The target is a universal stress protein from Gammaproteobacteria.

Target sequence: MYNRVLVPIDGSETSMAALREAIRIGQCQQVGTQIRLLYVIDTLSNVPQTETSPSYIKEIYAQARKYGQDILDQAKQEIESAGLRVETRLVELKRSSDRIPQVIADEAKAMPAELLVMGTHGRRGLNYLLLGSVAEGVMRLTLCPVLLVRSS

Starting minibinder sequence: MKYSSDDEVEVFIFPYNDDNWAFPFEFYPNDPEERKRRLEAAKEAAKKEGEGSEKALKFVEFLLKIYS

The two are predicted to dock like this:
């Protein structure tokens, strides 16, 4: 039985396909499934390199947080409508050395996750030959089973 | 939501990075009989592995329940 399920999402079609598969799995299990949604904000990638205005940078950050929260809220409603328990986590990368796969692996350890369900690639990934860099990194870092989902 | 009948491949790796290496396997095609054969083969391979194979075996048995 795999009842504590972590689902990283980034709004891409592949990440949403992973969420739908996690919901299907939770509905197939005859015990309570809890899904934890994780959205990771890469704040440093959201700021134009030439921008130095503190108020403009603050606005970009606020927009990034709102975007991620809106995605989490919509996904949470979908999970609740399916009769499953859900928690959301919005995590911001603080340093340029921080990497998304490590954040995901750390969350899986802290939950602790019994299953990780994620897309094969994110918004930046190739979808014909290889795992995305996030998926590949998570596979090297996590101790729990991973189900990779590819959108059709 | 039904499991897709598309040709898209779901590639998954069973990561295990303590003293046991991951037991990687891949199930596609979107053919229930071939998927079952590959999961059964993965199950037999997991039985032959050492201590880490118990986690792999449990996960493969779970997948057989969900996707068979």
């Amino acid at each position: 039985m795999y009842n504590r399920v972590l689902v990283p999402i980034d709004g891409s079609e592949t990440s949403m396909a992973a969420l739908r598969e996690a919901i299907r799995i939770g509905q197939c299990q005859q015990v309570g499934t809890q899904i934890r949604l994780l959205y990771v904000i890469d704040t440093l990638s959201n700021v134009p390199q030439t921008e130095t205005s503190p108020s403009y940078i603050k606005e970009i950050y606020a927009q990034a947080r709102k975007y991620g929260q809106d995605i989490l809220d919509q996904a949470k409603q979908e999970i609740e409508s399916a009769g499953l328990r859900v928690e959301t986590r919005l995590v911001e990368l603080k340093r340029s050395s921080d990497r998304i796969p490590q954040v995901i692996a750390d969350e899986a350890k802290a939950m602790p996750a019994e299953l990780l369900v994620m897309g094969t690639h994110g918004r930046r990934g190739l979808n014909y030959l290889l795992l995305g860099s996030v998926a590949e990194g998570v596979m090297r870092l996590t101790l729990c089973p991973v189900l990779l989902v590819r959108s059709s | 939501m039904k499991y897709s009948s598309d040709d898209e491949v779901e590639v998954f790796i069973f990561p295990y990075n303590d003293d046991n290496w991951a037991f990687p396997f891949e199930f596609y095609p979107n053919d229930p009989e071939e998927r079952k054969r590959r999961l059964e083969a993965a199950k037999e391979a997991a039985k032959k592995e050492g201590e880490g194979s118990e986690k792999a075996l449990k996960f493969v048995e779970f997948l057989l329940k969900i996707y068979s």

All structures and binding effects described here come from prediction, not from measurement.

## Round 1: Asp6Tyr and Phe62Ile

In the binder, loop residue Asp6 grazes target Ser152, while Phe62, on the second helix, packs against target Tyr2, Ile25 and Gln29. Asp6Tyr with Phe62Ile likely gives a poorer binder than the starting design. No reliable pose emerges. Isoleucine may be too short to replace the ring, although either mutation could be responsible.

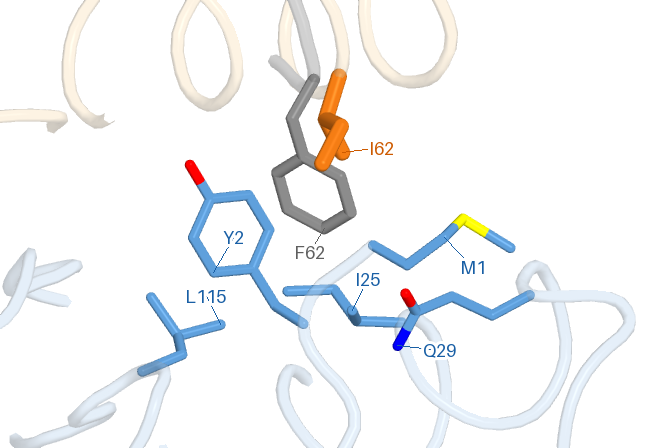
Phe62Ile, laid onto the earlier pose near target Tyr2, Ile25 and Gln29, with the old side chain gray, the new one orange and target residues blue. In every panel, a dashed line is a polar contact in that particular model; the text follows the consensus of the predictions, so the two can differ.

## Round 2: Phe12Ile and Phe59Tyr

The binder's Phe12, on its first strand, rests on target Leu148. Its second-helix Phe59 packs against target Tyr2, Leu115 and Pro145 and makes a backbone hydrogen bond to that tyrosine. Phe12Ile and Phe59Tyr together are predicted to weaken binding. The complex cannot be placed confidently; one possibility is that the added hydroxyl suits this largely nonpolar patch poorly.

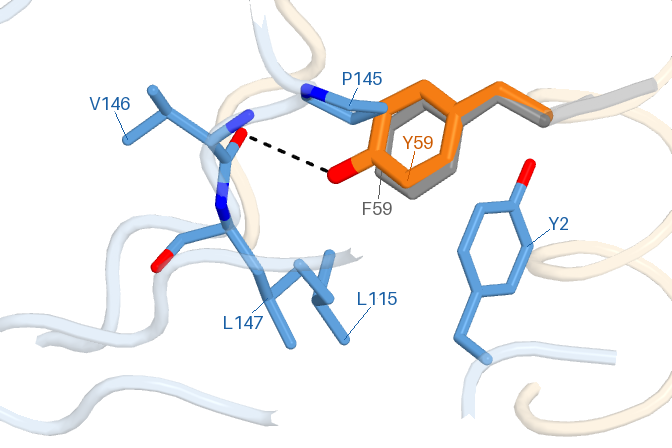
Phe59Tyr beside target Tyr2, Leu115 and Pro145.

## Round 3: Val11Tyr and Phe62Ile

Val11Tyr enlarges a binder strand residue that brushes target Leu148, and Phe62Ile again removes the ring lying against target Tyr2, Ile25 and Gln29. Predicted affinity is far lower than that of the starting design, with no dependable pose. Two losses sharing Phe62Ile suggest that the ring matters, without isolating its effect.

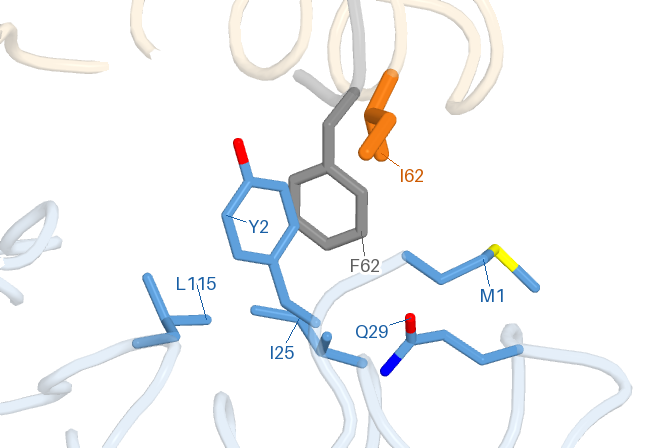
Phe62Ile, laid onto the earlier pose among target Tyr2, Ile25 and Gln29.

## Round 4: Ile13Thr and Phe59Val

Ile13Thr makes a binder strand residue more polar where it lightly touches target Met139 and Val146. Phe59Val shrinks the side chain facing target Tyr2, Leu115 and Pro145. The result is likely a much poorer binder, and its placement is uncertain. Both mutations remove nonpolar surface, which may explain the loss.

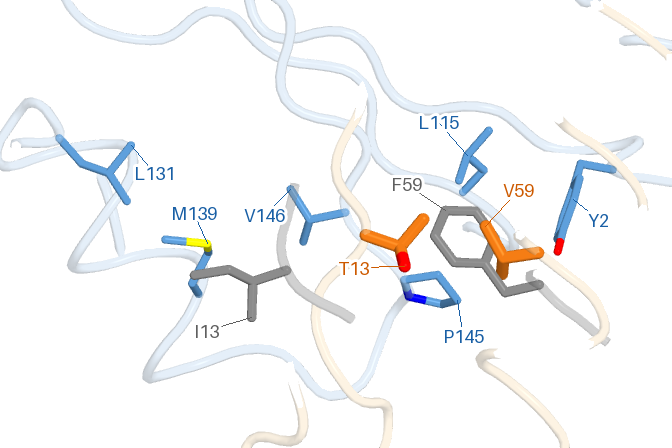
Phe59Val and Ile13Thr with target Tyr2, Leu115, Met139, Pro145 and Val146.

## Round 5: Val11Ile and Phe59Ile

Val11Ile adds a carbon to the binder near target Leu148, while Phe59Ile replaces the ring on target Tyr2, Leu115 and Pro145. The pair is expected to make the design bind worse, and again no clear pose forms. Isoleucine, like valine, branches next to the backbone and may fit this helical site badly.

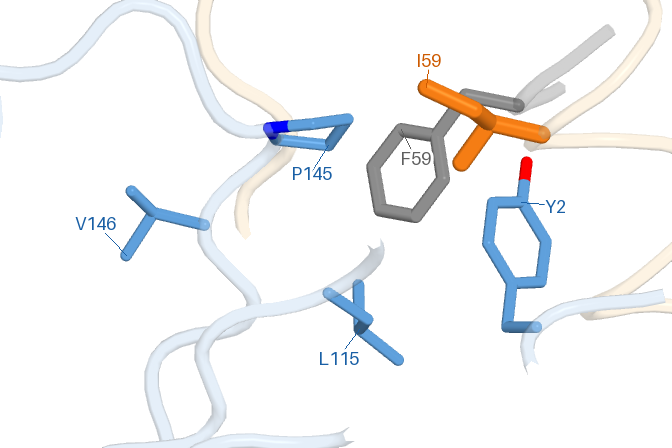
Phe59Ile beside target Tyr2, Leu115 and Pro145.

## Round 6: Met1Glu and Lys65Met

The binder's Met1 has no lasting target contact, and its helical Lys65 only grazes the target's own Met1. With Met1Glu and Lys65Met, affinity is predicted to stay about the same. The pose shifts, but neither new residue engages the target steadily, so both positions appear peripheral. The starting design remains the best so far.

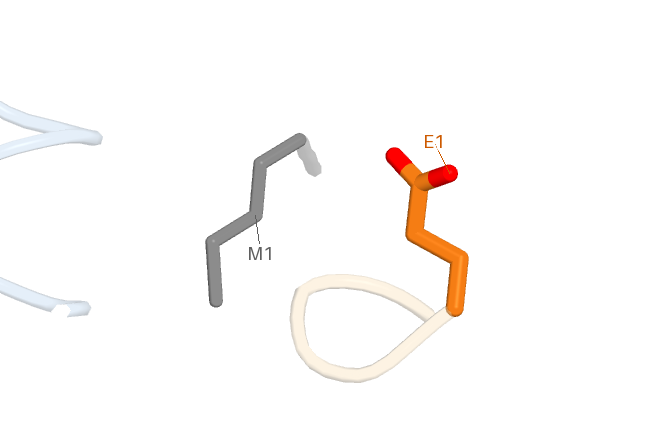
Met1Glu, with the old binder laid onto the new pose and no target residue close enough to draw.

## Round 7: Val9Ile and Tyr67Lys

Binder strand residue Val9 makes no steady contact, whereas Tyr67, at the end of the second helix, packs on target Glu21 and hydrogen bonds to it. Val9Ile with Tyr67Lys likely yields a poorer binder. No trustworthy pose is found. Lysine could complement the glutamate's charge, but may be a poor substitute for the ring's packing.

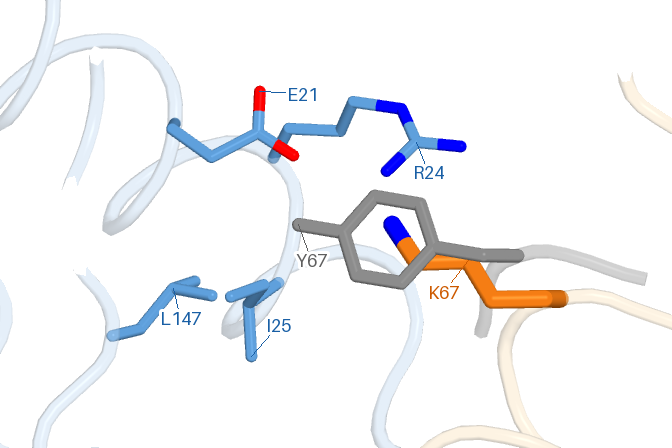
Tyr67Lys, laid onto the earlier pose near target Glu21, Arg24 and Ile25.

## Round 8: Met1Glu, Phe12Val and Ile13Tyr

Met1Glu changes the binder's free end, Phe12Val trims the residue on target Leu148, and Ile13Tyr enlarges one skimming target Met139 and Val146. Modelled binding is essentially unchanged, and the starting design is kept. In a shifted pose, binder Val12 packs on target Met139 and Leu148, while Glu1 and Tyr13 find no steady partner. Binder Val9 gains target Leu147 as binder Asn17 loses packing on target Leu143, so the changes may cancel.

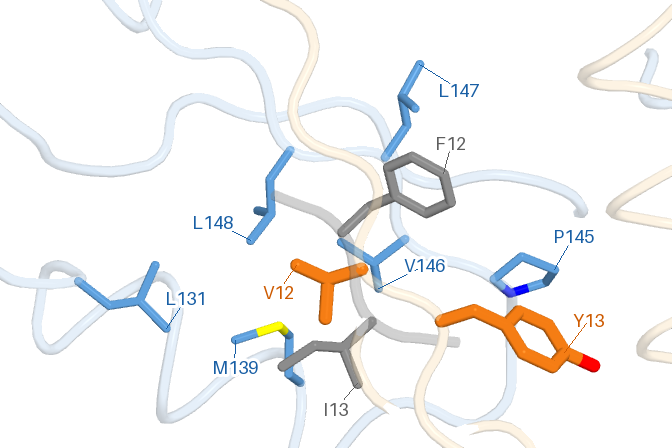
Phe12Val and Ile13Tyr near target Met139, Val146 and Leu148.

## Round 9: Phe14Tyr and Tyr16Lys

On the binder's first strand, Phe14 just reaches target Met139 and Tyr16 has no stable contact. Phe14Tyr with Tyr16Lys raises predicted affinity, and this variant becomes the best design so far.

Tyr14 only brushes target Leu143 and Lys16 remains free, so their own contacts do not explain the gain. The pose shifts, however: binder Pro29 now packs on target Glu21, and both its backbone and binder Asn30 hydrogen bond to target Arg24. These additions may outweigh the lost packing of binder Asn17 on target Leu143 and binder Tyr67 on target Glu21.

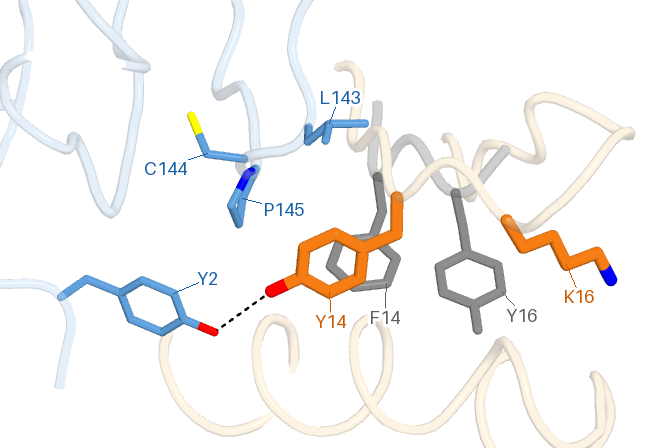
Tyr16Lys and Phe14Tyr near target Leu143 and Pro145, with the old binder laid onto the new pose.

## Round 10: Glu10Ile and Phe12Lys

Binder Glu10 now pairs backbone to backbone with target Leu148, and binder Phe12 grazes target Pro145 and Val146. Glu10Ile with Phe12Lys is likely a poorer binder than the best design so far. Both new residues make only glancing contacts. The pose moves, restoring binder Tyr67's packing on target Glu21 but breaking the backbone pairing and the contacts of binder Pro29 and Asn30, which plausibly costs more.

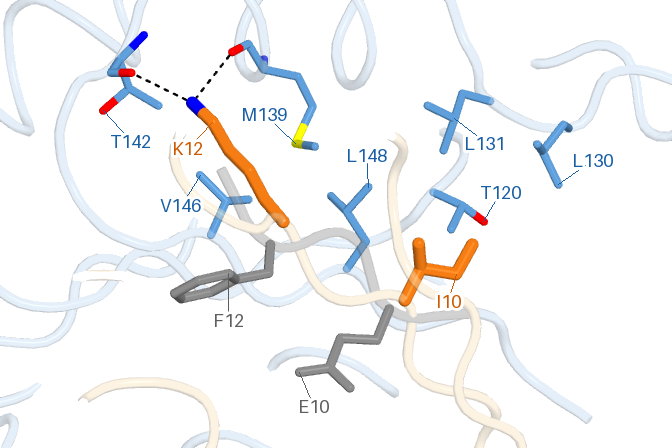
Glu10Ile and Phe12Lys near target Val146 and Leu148.

## Round 11: Glu8Pro and Phe59Leu

Glu8Pro stiffens a binder loop that lightly touches target Arg150, and Phe59Leu alters the side chain on target Tyr2, Leu115 and Pro145. Together they are predicted to make the design bind worse. Pro8 still skims the arginine, while Leu59 keeps target Tyr2 and Leu115 but loses Pro145. These small changes do not establish which mutation is costly.

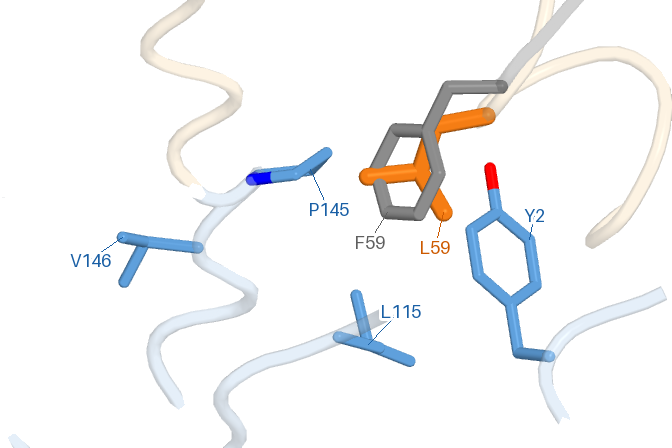
Phe59Leu with target Tyr2, Leu115 and Pro145.

## Round 12: Val9Ile, Lys58Glu and Phe59Gln

Binder Val9 brushes target Leu148 and Val149, Lys58 brushes target Tyr2, and Phe59 covers target Tyr2, Leu115 and Pro145. With Val9Ile, Lys58Glu and Phe59Gln, computed affinity falls sharply and no convincing pose remains. A polar amide on that nonpolar patch is a plausible cause, though the neighboring charge reversal may contribute.

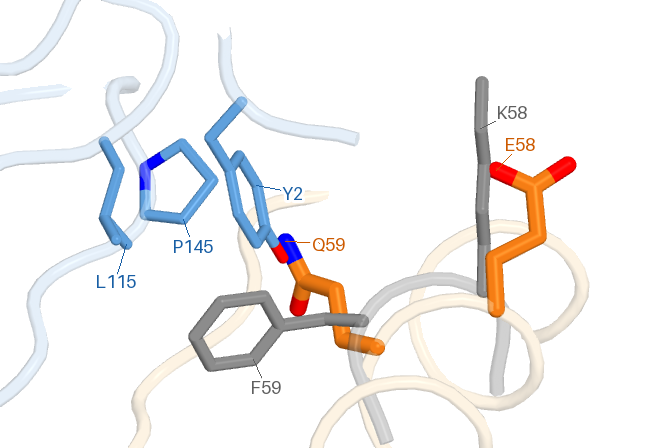
Phe59Gln and Lys58Glu near target Tyr2, Leu115 and Pro145.

## Round 13: Glu8Pro, Phe12Lys and Pro15Val

Three binder residues with slight contacts change: Glu8 near target Arg150, Phe12 near target Pro145 and Val146, and Pro15 near target Leu143. The Glu8Pro, Phe12Lys and Pro15Val variant is likely on par with the best design so far, which is retained. Pro8 and Val15 hold no steady contact, while Lys12 packs on target Leu148 and pairs with its backbone, perhaps compensating.

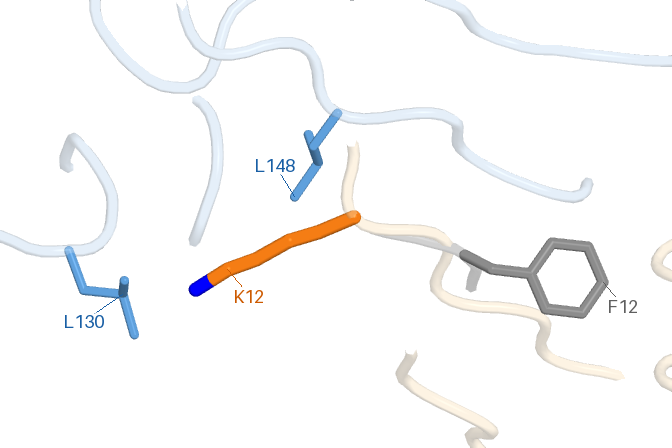
Phe12Lys beside target Leu130 and Leu148, with the old binder laid onto the new pose.

## Round 14: Asp7Lys, Val9Ile and Pro15Val

Binder loop residue Asp7 grazes target Arg150 through Ser152, Val9 grazes target Leu148 and Val149, and Pro15 grazes target Leu143. Asp7Lys, Val9Ile and Pro15Val are predicted to improve binding, and all three are carried forward.

Lys7 has no steady partner, Ile9 packs on target Ser151, and Val15 lightly touches target Pro145. More tellingly, the strand slides by two residues. Binder Glu10 leaves target Leu148, and binder Glu8, Glu10 and Phe12 pair through their backbones with target Ser152, Arg150 and Leu148, respectively. This longer pairing probably underlies the gain, though no single mutation can be credited.

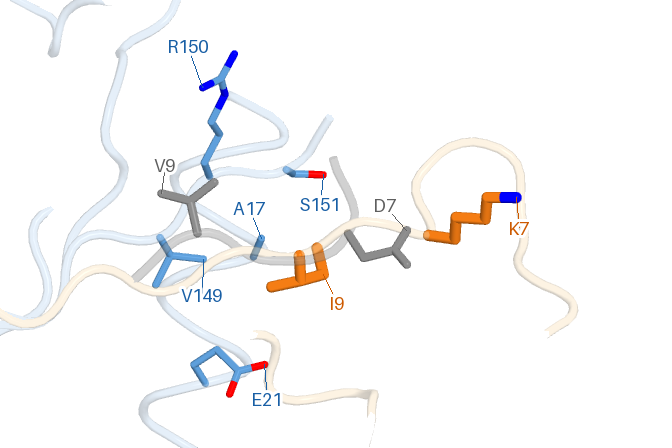
Val9Ile and Asp7Lys near target Glu21, Arg150 and Ser151, with the old binder laid onto the new pose.

## Round 15: Glu10Gln and Tyr14Asn

Binder Glu10 forms a salt bridge as well as a backbone bond with target Arg150. Binder Tyr14 packs on target Met139 and Val146 and pairs with the valine's backbone. Glu10Gln with Tyr14Asn lowers predicted affinity.

Gln10 slips back to target Leu148, Asn14 hydrogen bonds to the backbone of target Thr142, and binder residues 8 and 12 lose their pairing. Despite some new packing elsewhere, removing both the charge and the ring seems to unsettle the strand's alignment.

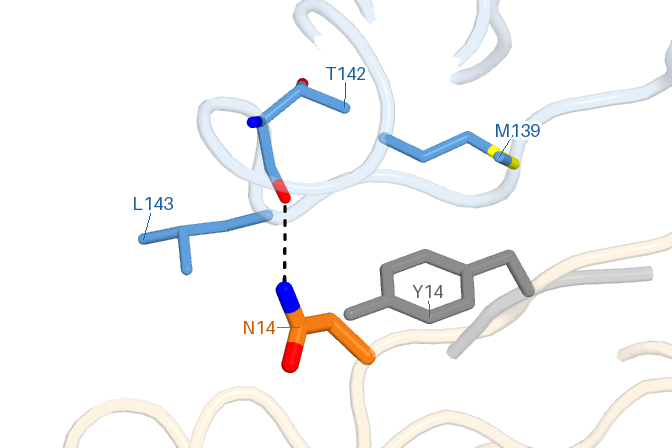
Tyr14Asn near target Met139, Thr142 and Leu143, with the old binder laid onto the new pose.

## Round 16: Phe12Tyr and Lys58Tyr

Besides its backbone bond, binder Phe12 packs against target Thr120, Leu148 and Arg150; binder Lys58 merely skims target Tyr2. Phe12Tyr with Lys58Tyr likely gives a poorer binder. Tyr12 loses only the arginine contact, while Tyr58 packs on target Tyr2 and hydrogen bonds to the backbone of target Met1. The contacts offer no clear explanation for the decline.

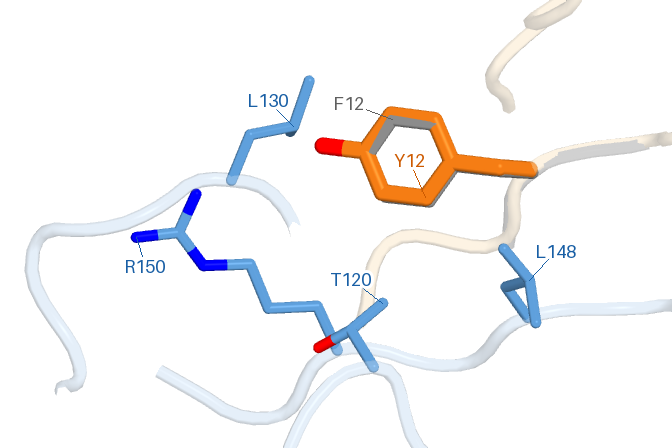
Phe12Tyr among target Thr120, Leu148 and Arg150.

## Round 17: Val15Ile and Pro29Asn

Binder Val15 brushes target Pro145. In a binder loop, Pro29 packs on target Glu21 and accepts a backbone hydrogen bond from target Arg24. Val15Ile and Pro29Asn are expected to make binding much worse.

Ile15 packs on target Pro145 and Asn29 hydrogen bonds to target Glu21, but binder residues 29 and 30 both release target Arg24. Binder Ile9 and Phe59 also lose packing on target Ser151 and Leu147, respectively. Proline's rigidity may be what holds the loop in position.

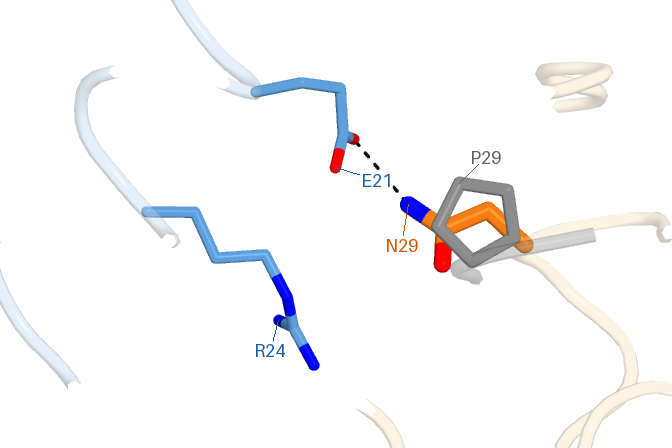
Pro29Asn beside target Glu21 and Arg24.

## Round 18: Phe12Lys and Phe59Leu

Phe12Lys replaces the binder ring on target Thr120, Leu148 and Arg150, and Phe59Leu replaces the one on target Tyr2, Leu115, Pro145 and Leu147. Predicted affinity is higher, and the variant becomes the best design so far.

Lys12 retains only the backbone bond to target Leu148. Leu59 packs on target Tyr2 and Leu115 and makes a backbone hydrogen bond to the tyrosine. Binder Ile9 gains target Glu21, while binder Glu10 loses its salt bridge and binder Tyr67 leaves target Ile25. These contacts do not readily explain the gain. Both mutations appeared in earlier losses, so their value may depend on the accompanying mutations and the strand's alignment.

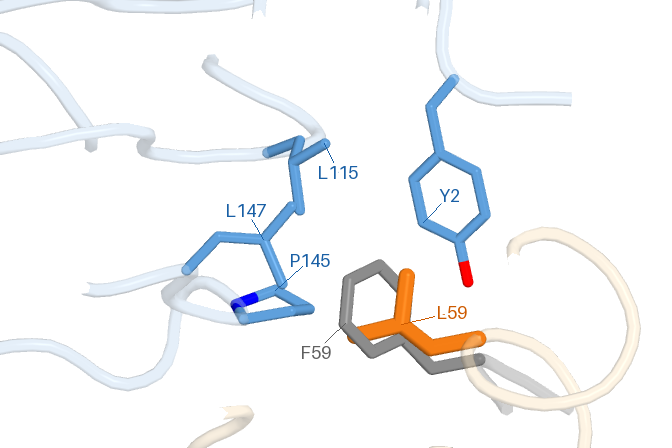
Phe59Leu with target Tyr2, Leu115, Pro145 and Leu147.

## Round 19: Glu8Pro and Pro29Arg

Binder Glu8 pairs with the backbone of target Ser152, and binder Pro29 engages target Glu21 and Arg24. Glu8Pro with Pro29Arg is likely a far poorer binder.

Pro8, which has no backbone amide hydrogen, loses the pairing. Arg29 packs on target Glu21 and forms a salt bridge with it, but sits near the like charge of target Arg24. Binder Asn30 loses that arginine, and binder Lys7 loses packing on target Glu13. Disruption at both sites probably outweighs the salt bridge.

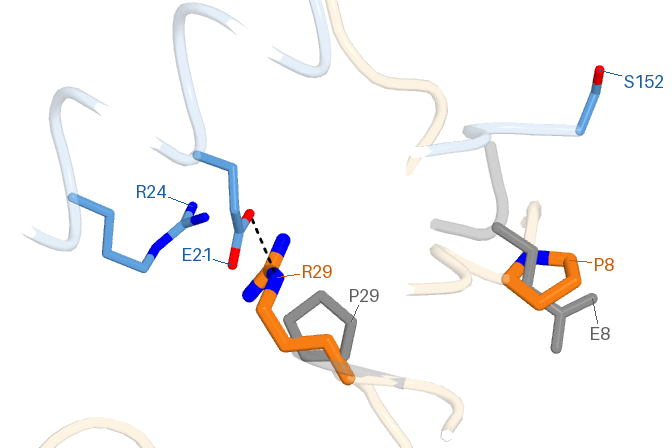
Pro29Arg and Glu8Pro with target Glu21, Arg24 and Ser152.

## What the target favors

The best design overall comes from round 18 and carries Asp7Lys, Val9Ile, Phe12Lys, Phe14Tyr, Pro15Val, Tyr16Lys and Phe59Leu. It is predicted to bind far better than the starting design, with a confidently modelled interface.

Final sequence: MKYSSDKEIEVKIYVKNDDNWAFPFEFYPNDPEERKRRLEAAKEAAKKEGEGSEKALKLVEFLLKIYS

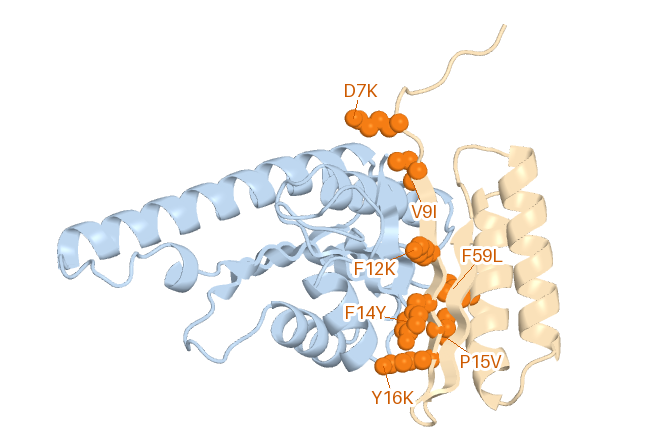
The final complex, with the target pale blue, the binder pale orange and side chains that differ from the start as orange spheres.

The predictions favor a binder strand that pairs with the target's last strand and tail, joining binder positions 8, 10, 12 and 14 to target Ser152, Arg150, Leu148 and Val146. In this alignment they favor keeping Glu10 and Tyr14 and avoiding proline at 8, while position 12 needs no ring. Nonpolar Ile9 and Val11 supply packing, and Lys16 reaches the backbone of target Met139 and Arg140.

On the binder's second helix, the predictions favor leucine or phenylalanine at 59 against target Tyr2 and Leu115, phenylalanine at 62 against target Tyr2, Ile25 and Gln29, and tyrosine at 67 by target Glu21 and Arg24. Binder Leu63 and Ile66 extend this nonpolar face, and the loop is best left with Pro29 and Asn30 meeting target Arg24. Polar or beta-branched residues at 59, isoleucine at 62, lysine at 67 and replacements for Pro29 all accompany predicted losses and are best avoided, although each was tried only alongside other mutations.